The target was a DUF222 domain-containing protein from Mycetocola, or possibly one domain of it: MTSHLANCFDTLSDCIARGDELFAIRLISEIFDAAVAEAECSQVTSLRTAPVLAGDSRWDTLSTSAVRLAYETRGKTPPPWTEREPSPTPVYLRADRDLTEIYRERIRERTPLSLAEQNVWYELSDLATA

The starting design was a 71-residue minibinder: MEVIEQTDRYLILRVPEGPGRVAIQAYLFKDGEFKLILSVEADADFAPDVRMAIDHARAYAEDQADKLDAQ

Structure prediction before any mutation:
């Protein structure tokens, strides 16, 4: 049985392969929502099967960070498969070429500590749907 | 088109860019008129993306207006 979370990761990989970056950002939000649903499950999180990651360092950083954030918002320990070394370069939801320095400064002020420790920069409301 | 925010120093607009897309644009008041200084494309159907684009445009407009005031 393939979980909704795993399906979101597969869809993200397809989006990345076709270069649809705006839709890929939307998938990060969907991954967050799916991970919240899993974190609310009574099952032990350490037993969950890791999804197939895209193999793209930026998007794998973003997708796994969203899962970790989701678990943390529910007071749960994130699955071990989400563990990564901090990114060697800053990772934002939008590509660096689309950002201004003042906006980077504003994002840094609002980014949760757990993301910042991984050199990942976005806030929870960036993933919240209306 | 929709006016998101207007002050005496800057203007933020939401401009349709075809199906499912909007441009969030920042204008700076300079030399007696509002001049375009930033345009950010967003997925009109994904509210967080539109909010991010608006936050970006506002932050940039405020910064540019502050720098202009300091001259």
């Amino acid at each position: 049985m393939t979980s909704h979370l795993a399906n979101c990761f597969d869809t993200l990989s397809d989006c990345i392969a076709r270069g649809d970056e705006l839709f890929a950002i939307r998938l990060i939000s969907e991954i967050f929502d799916a991970a919240v649903a899993e974190a609310e499950c009574s099952q032990v999180t350490s037993l969950r099967t890791a999804p197939v990651l895209a193999g793209d360092s930026r998007w794998d950083t973003l997708s796994t960070s969203a899962v970790r954030l989701a678990y943390e918002t529910r007071g749960k320990t994130p699955p071990p498969w989400t563990e990564r070394e901090p990114s060697p370069t800053p990772v934002y939801l939008r590509a660096d070429r689309d950002l201004t320095e003042i906006y980077r400064e504003r994002i840094r002020e609002r980014t949760p500590l757990s993301l910042a420790e991984q050199n990942v920069w976005y806030e929870l409301s960036d993933l919240a749907t209306a | 088109m929709e006016v998101i925010e207007q002050t005496d120093r800057y203007l933020i607009l939401r401009v349709p860019e075809g199906p499912g897309r909007v441009a969030i644009q920042a204008y700076l008041f300079k030399d007696g008129e509002f001049k375009l200084i930033l345009s950010v494309e967003a997925d009109a159907d994904f509210a967080p993306d539109v909010r991010m684009a608006i936050d970006h445009a506002r932050a940039y407009a405020e910064d540019q207006a502050d720098k202009l005031d300091a001259q």

The site was largely helical, with target Leu22, Arg26 and Ser29 on one side and Ile102, Tyr103 and Arg106 on the other. Target loops added Arg94, Leu99, Thr100, Ala128 and Thr129. The binder met this surface mainly with its helix, helped by two strands and a loop. All structures and effects were computed by comparing predicted interfaces, and none was measured. Each variant was built on the best design so far, which I will call the reference.

Let us begin in the binder's loop with F46N, where the phenylalanine rested against target Arg26 and Ser29. Compared with the reference, the binder carrying it showed a large predicted loss of affinity. The complex could not be modelled with confidence. A small polar amide probably could not replace the broad ring lying along the arginine.

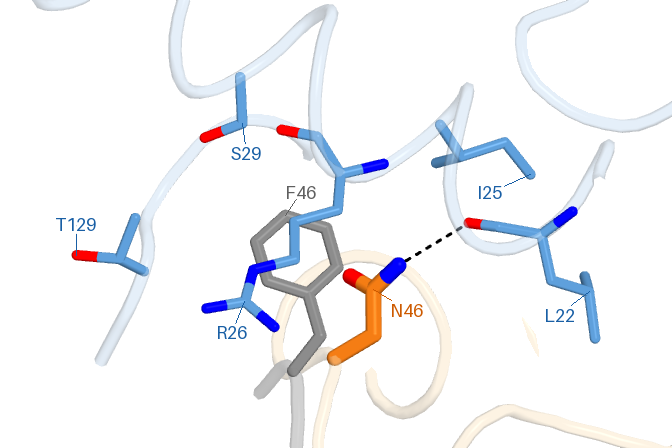
F46N near target Arg26 and Ser29, with the old side chain gray, the new one orange and target residues blue. Throughout, dashed lines are the polar contacts of just the one model drawn; a bond that most other predictions lack is treated as absent in the text.

A53E changed an alanine on the binder's helix that only grazed target Arg94. Predicted affinity went down. Yet the glutamate lay against Arg94 and formed a salt bridge with it, so the contacts did not explain the result. One possibility is that a second acid, close to binder Asp49, cost more to bury than it returned.

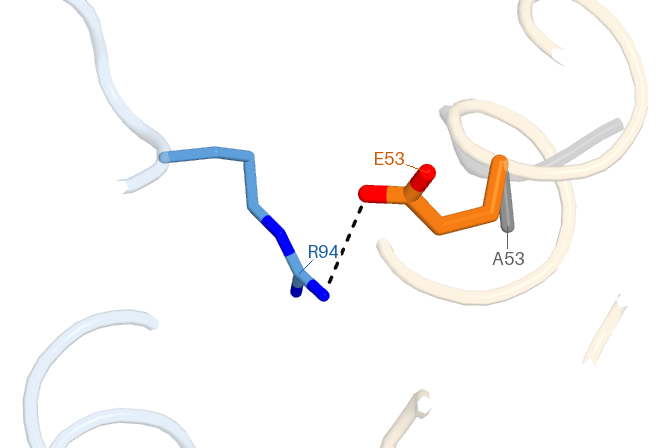
A53E beside target Arg94.

V40Y, on the binder's fourth strand, replaced a valine that also hardly reached target Arg94. It made for a better predicted binder and became the reference. The tyrosine hydrogen-bonded to Arg94 and leaned on both it and target Asp98. Its reach, flat ring and hydroxyl apparently outweighed the loss of contacts from binder Pro48 to target Ala128 and from binder Met52 to target Asp126.

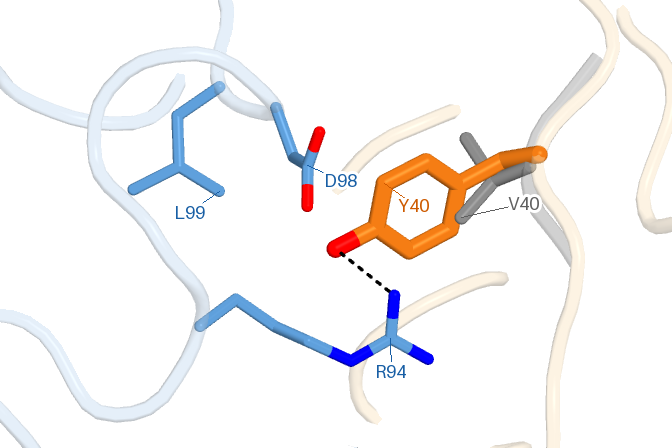
V40Y with target Arg94, Asp98 and Leu99.

D49N altered the aspartate on the binder's helix that formed a salt bridge with target Arg94. Relative to the new reference, this variant showed a large loss of predicted affinity, and no reliable binding pose emerged. Asparagine is nearly the same size as aspartate but neutral, which pointed to the charge as the important feature.

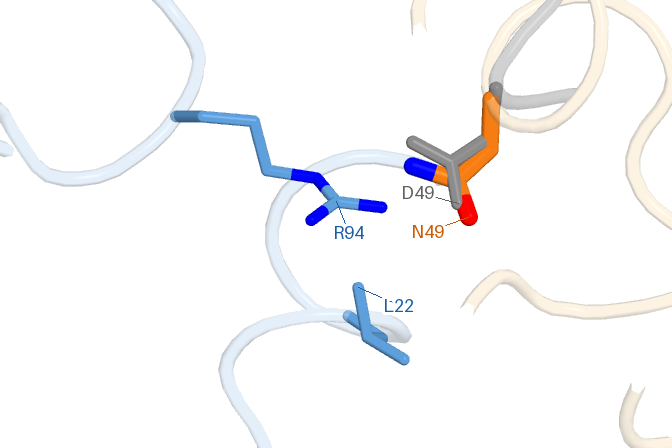
D49N overlaid on the reference pose, near target Leu22 and Arg94.

Farther along the helix, A59V replaced an alanine touching target Arg106. Computed affinity rose, and the substitution was kept alongside V40Y. The valine nestled against target Ile102 and Tyr103, probably covering nonpolar surface beyond alanine's reach. Binder Asp55 also gained packing and a hydrogen bond with Tyr103, and took over from binder Glu62 in the salt bridge to Arg106.

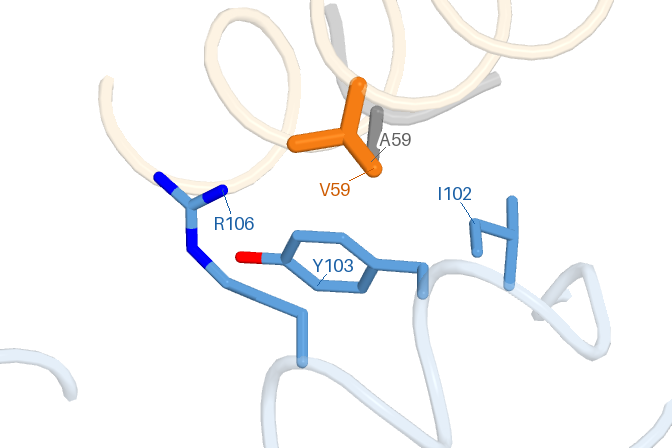
A59V among target Ile102, Tyr103 and Arg106.

R51K changed an arginine on the binder's helix that hydrogen-bonded to the backbone of target Ser125 and Ala128. The model made this a much worse binder. Lysine bonded only to Ser125, while binder Phe46 lost target Ser29 and binder Asp55 lost its hydrogen bond to target Tyr103. A new salt bridge joined binder Asp49 to target Arg97. These scattered changes suggested a shifted interface, although the cause was unclear.

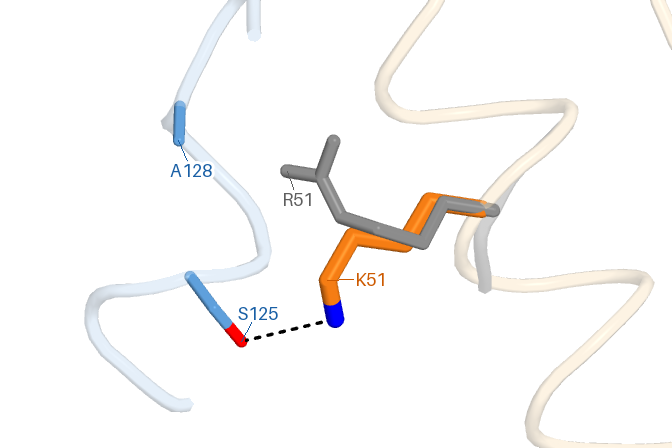
R51K beside target Ser125 and Ala128.

Y40R+D55L+D63N changed three binder residues together. Tyr40 had lain against target Asp98, Asp55 had engaged target Tyr103 and Arg106, and Asp63 had touched target Ile102. Against the reference, the variant showed a steep predicted loss of affinity, with no dependable pose. Removing two acids and adding an arginine may have suited this arginine-rich site poorly, but the blame could not be divided.

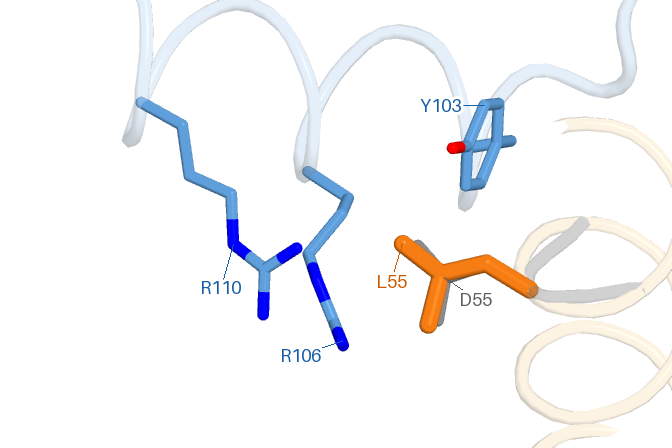
D55L overlaid on the reference pose, with target Tyr103, Arg106 and Arg110.

P48A replaced the proline near the start of the binder's helix, which sat against target Thr129. Predicted affinity stayed about level, and the reference stood. The alanine touched target Asp126 instead, and binder Glu41 gained contact with target Leu22. Binder Asp43 lost a salt bridge to target Arg26, and binder Asp55 lost its hydrogen bond to target Tyr103. The exchanges seemed roughly to cancel.

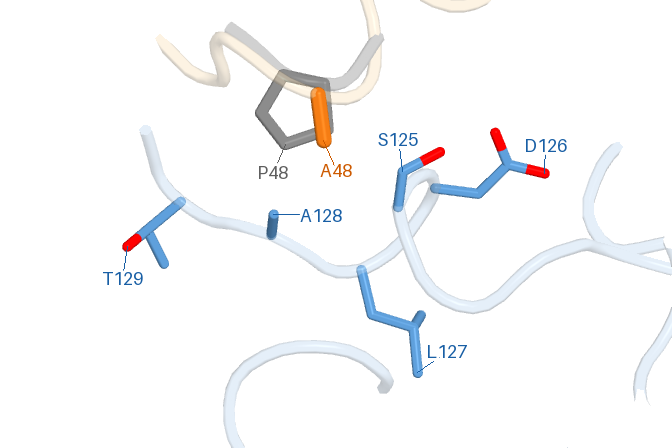
P48A beside target residues Ser125 through Thr129.

D49K returned to the binder aspartate paired with target Arg94. It made for a far weaker binder in the prediction, and the model found no convincing arrangement of the two proteins. Lysine would put a positive charge next to the arginine, presumably turning attraction into repulsion.

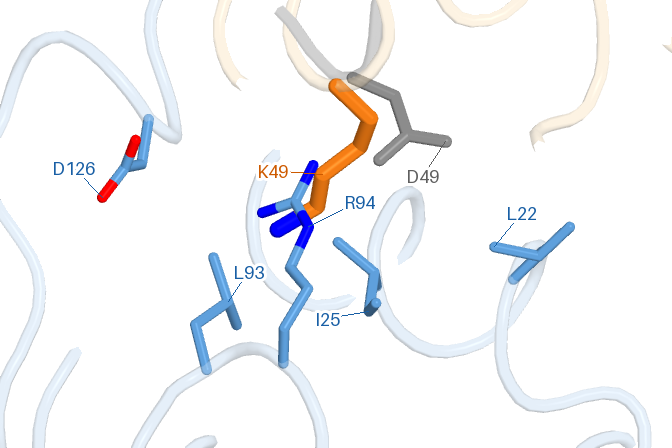
D49K overlaid on the reference pose, near target Leu22, Ile25, Arg94 and Asp126.

D49Y put an aromatic ring in place of that same salt-bridging aspartate. This variant showed a large computed loss of affinity relative to the reference. The tyrosine did reach target Leu22, Ile25 and Arg94, even hydrogen-bonding to the arginine, but binder Met52 and Asp55 came away from target Tyr103. Asparagine, lysine and tyrosine all lacked the negative charge, and extra packing apparently could not stand in for it.

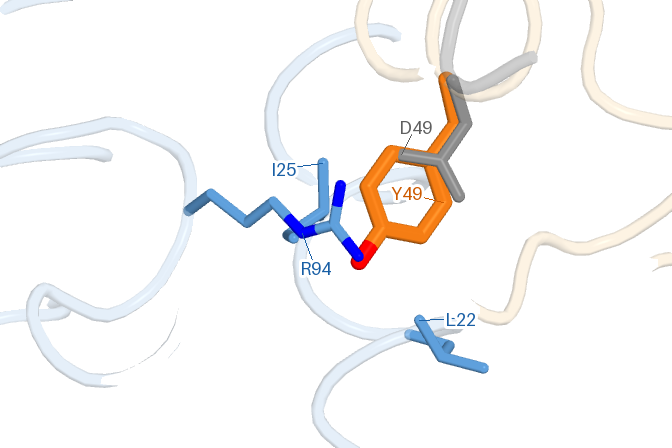
D49Y with target Leu22, Ile25 and Arg94.

Y60D replaced a tyrosine on the binder's helix that rested on target Thr100. Predicted affinity fell sharply, and the binder could not be placed with confidence. A short, charged side chain was probably a poor cover for this patch beside target Ile102, however basic the site was overall.

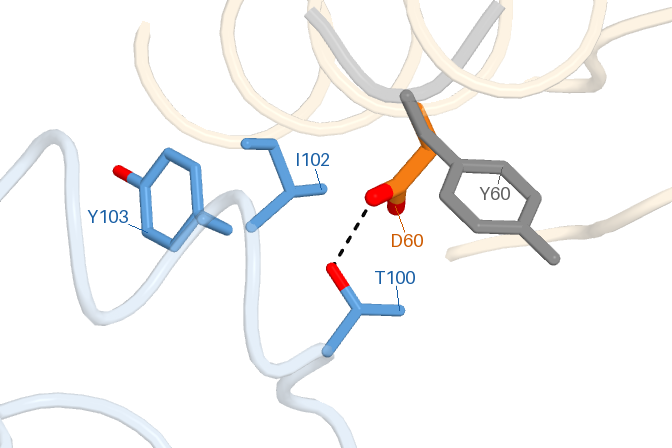
Y60D near target Thr100, Ile102 and Tyr103.

E41L+D45N+R51E spanned the binder's fourth strand, loop and helix. In this reference, Glu41 had no consistent target contact, Asp45 brushed target Arg26, and Arg51 bonded to the backbone of target Ser125 and Ala128. The combination made for a better predicted binder, and all three substitutions were carried forward.

Leu41 lay against target Leu22 and made a backbone hydrogen bond to target Arg94. Asn45 still only brushed Arg26, and Glu51 had no lasting contact. Binder Arg21 gained a salt bridge to target Asp20, while binder Asp43 lost its bridge to Arg26. The leucine pairing was a plausible contributor, but no substitution was tested alone. Arg51's hydrogen bonds were dispensable here, so their loss was unlikely to be the whole story for R51K.

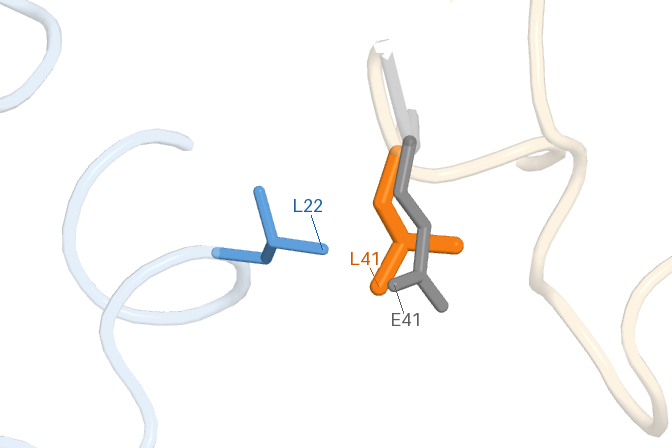
E41L beside target Leu22.

L41E+P48A+H56N changed the binder leucine on target Leu22, the proline on target Thr129, and a helix histidine. That histidine fitted against target Leu99, Thr100 and Tyr103, hydrogen-bonding to both the backbone and side chain of Thr100. Compared with the updated reference, the variant showed a large predicted loss of affinity.

Glu41 kept the backbone bond but left Leu22, and Ala48 moved onto target Asp126, Leu127 and Ala128. Asn56 hydrogen-bonded to target Asp98 and Thr100 and still touched Tyr103, but no longer packed against Leu99 or Thr100. The added polar contacts may have been poor compensation for lost packing, though the three effects could not be separated.

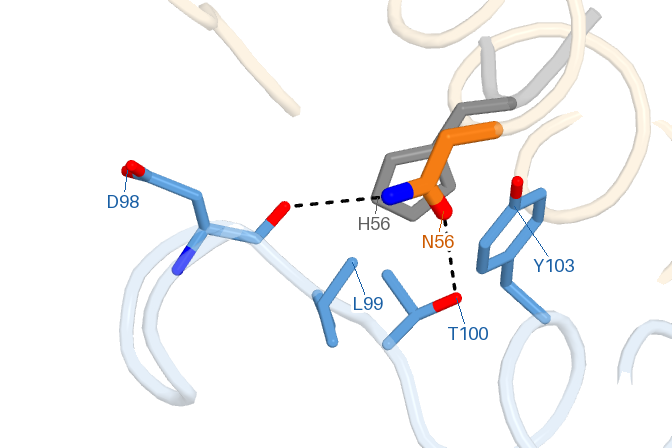
H56N with target Asp98, Leu99, Thr100 and Tyr103.

H56R changed only that binder histidine, seated among target Leu99, Thr100 and Tyr103. Modelled affinity dropped a long way, and no trustworthy pose remained. A long, flexible arginine probably could not reproduce the compact ring's fit, and it brought positive charge near target Arg94.

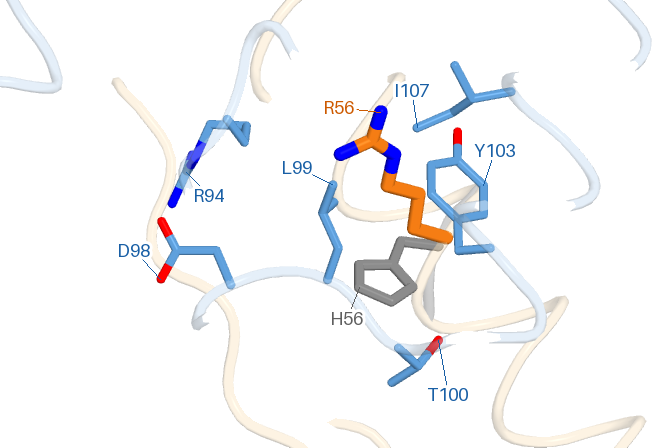
H56R overlaid on the reference pose, near target Arg94, Leu99, Thr100 and Tyr103.

N45D+P48A+H56N restored the binder's loop aspartate, where asparagine had skimmed target Arg26, and again replaced the proline on target Thr129 and the histidine on target Thr100. The result was predicted to be a much poorer binder. Without a credible complex there were no new contacts to read, but the restored acid did not rescue the other two changes.

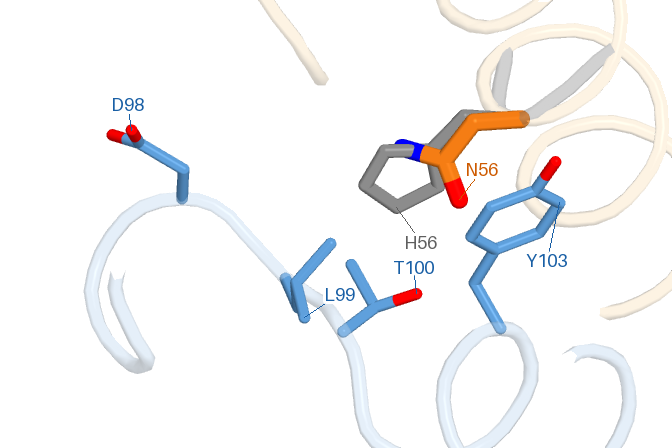
H56N from N45D+P48A+H56N, overlaid on the reference pose near target Leu99, Thr100 and Tyr103.

E17I+P48A+H56N combined the same two helix substitutions with one on the binder's second strand, where Glu17 had no regular contact with the target. This variant too showed a large predicted loss against the reference, and its pose was uncertain. Since Glu17 lay outside the interface, suspicion fell on the shared pair.

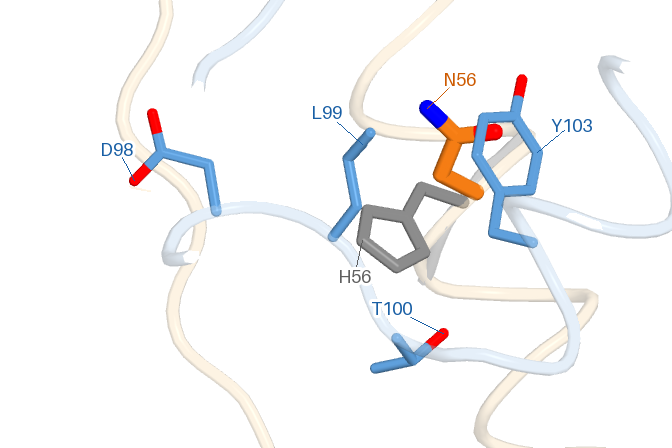
H56N from E17I+P48A+H56N, overlaid on the reference pose near target Leu99, Thr100 and Tyr103.

H56N on its own isolated the binder histidine's contacts with target Leu99, Thr100 and Tyr103. Predicted affinity went far down, again without a reliable pose. This substitution could therefore have accounted for the losses in all three combinations containing it. Asparagine and arginine can both hydrogen-bond, so the histidine's advantage probably lay in doing so from a ring that also fitted the surface.

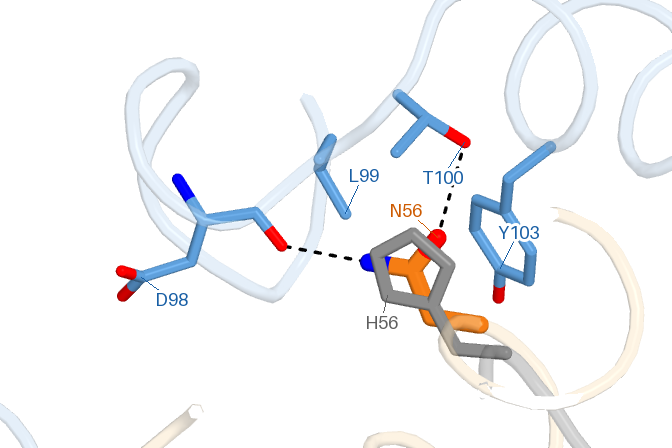
H56N alone, overlaid on the reference pose near target Asp98, Leu99, Thr100 and Tyr103.

Y40Q+V59L+Y60W replaced binder Tyr40, bonded to target Arg94; binder Val59, against target Ile102, Tyr103 and Arg106; and binder Tyr60, on target Thr100. Together they made for a much worse predicted binder. Gln40 still touched Arg94 but hydrogen-bonded to the backbone of target Asp98 instead. Leu59 kept the valine's partners, and Trp60 added Ile102. However, binder Met52 and Asp55 lost Tyr103. The bulkier side chains may have nudged the helix away, though the loss of Tyr40 could equally have mattered.

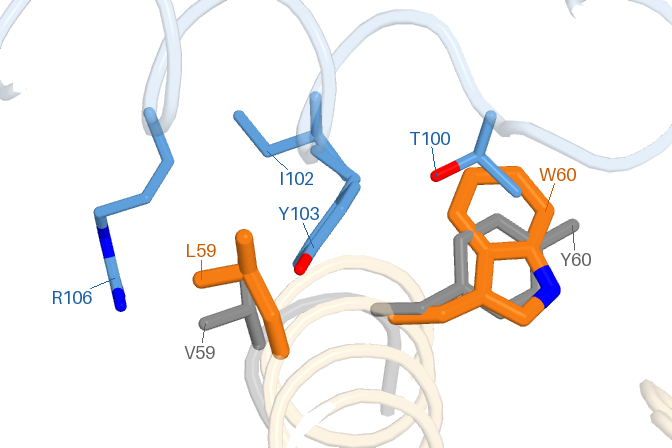
V59L+Y60W with target Thr100, Ile102, Tyr103 and Arg106.

P48A was also tested alone on this reference, where the binder's proline still contacted target Thr129. The variant showed a predicted loss of affinity. Ala48 touched target Ala128 and binder Phe46 gained target Ile25, but binder Arg21 lost its salt bridge to target Asp20. That bridge was absent from the earlier reference, which may explain why the same substitution had been neutral there.

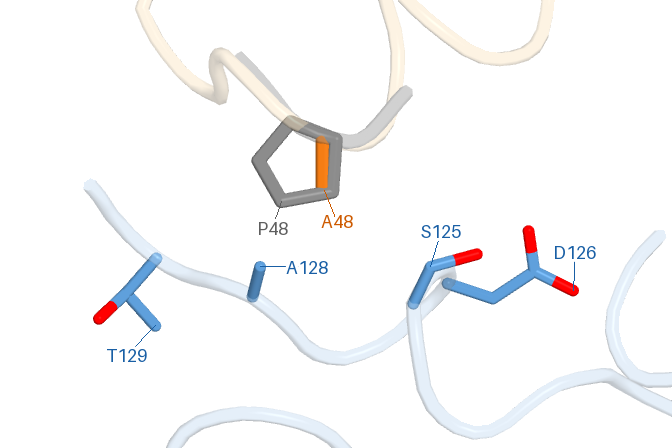
P48A with target Ser125, Asp126, Ala128 and Thr129.

The best design overall thus carried V40Y+E41L+D45N+R51E+A59V. It had a confidently modelled interface and was predicted to bind far better than the starting design: MEVIEQTDRYLILRVPEGPGRVAIQAYLFKDGEFKLILSYLADANFAPDVEMAIDHARVYAEDQADKLDAQ

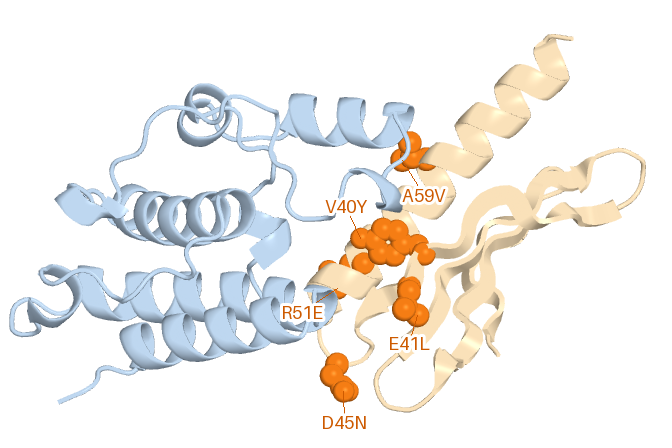
The final complex, with the target pale blue, the binder pale orange and side chains that differ from the start as orange spheres.

So what did this target want from a binder? Around target Arg94, the predictions favored a negative charge at binder position 49 and a tyrosine at 40. Along target Leu99 through Arg106, they favored the hydrogen-bonding ring of binder His56, a compact hydrophobic valine at 59 and an aromatic tyrosine at 60. On the other side, they favored binder Phe46 against target Arg26 and Ser29, and more modestly Pro48 against target Thr129. Binder Leu41 on target Leu22 and Asp55 on target Tyr103 and Arg106 also looked useful, although those positions were only changed in combinations.

The predictions argued against removing the charge at binder position 49, replacing the rings at 46, 56 or 60 with non-aromatic polar side chains, or introducing lysine at 51 or glutamate at 53. Enlarging 59 and 60 together also called for caution. Above all, they favored added contacts that left the core of the interface in place, since a new salt bridge or a bigger side chain did not by itself bring better predicted binding.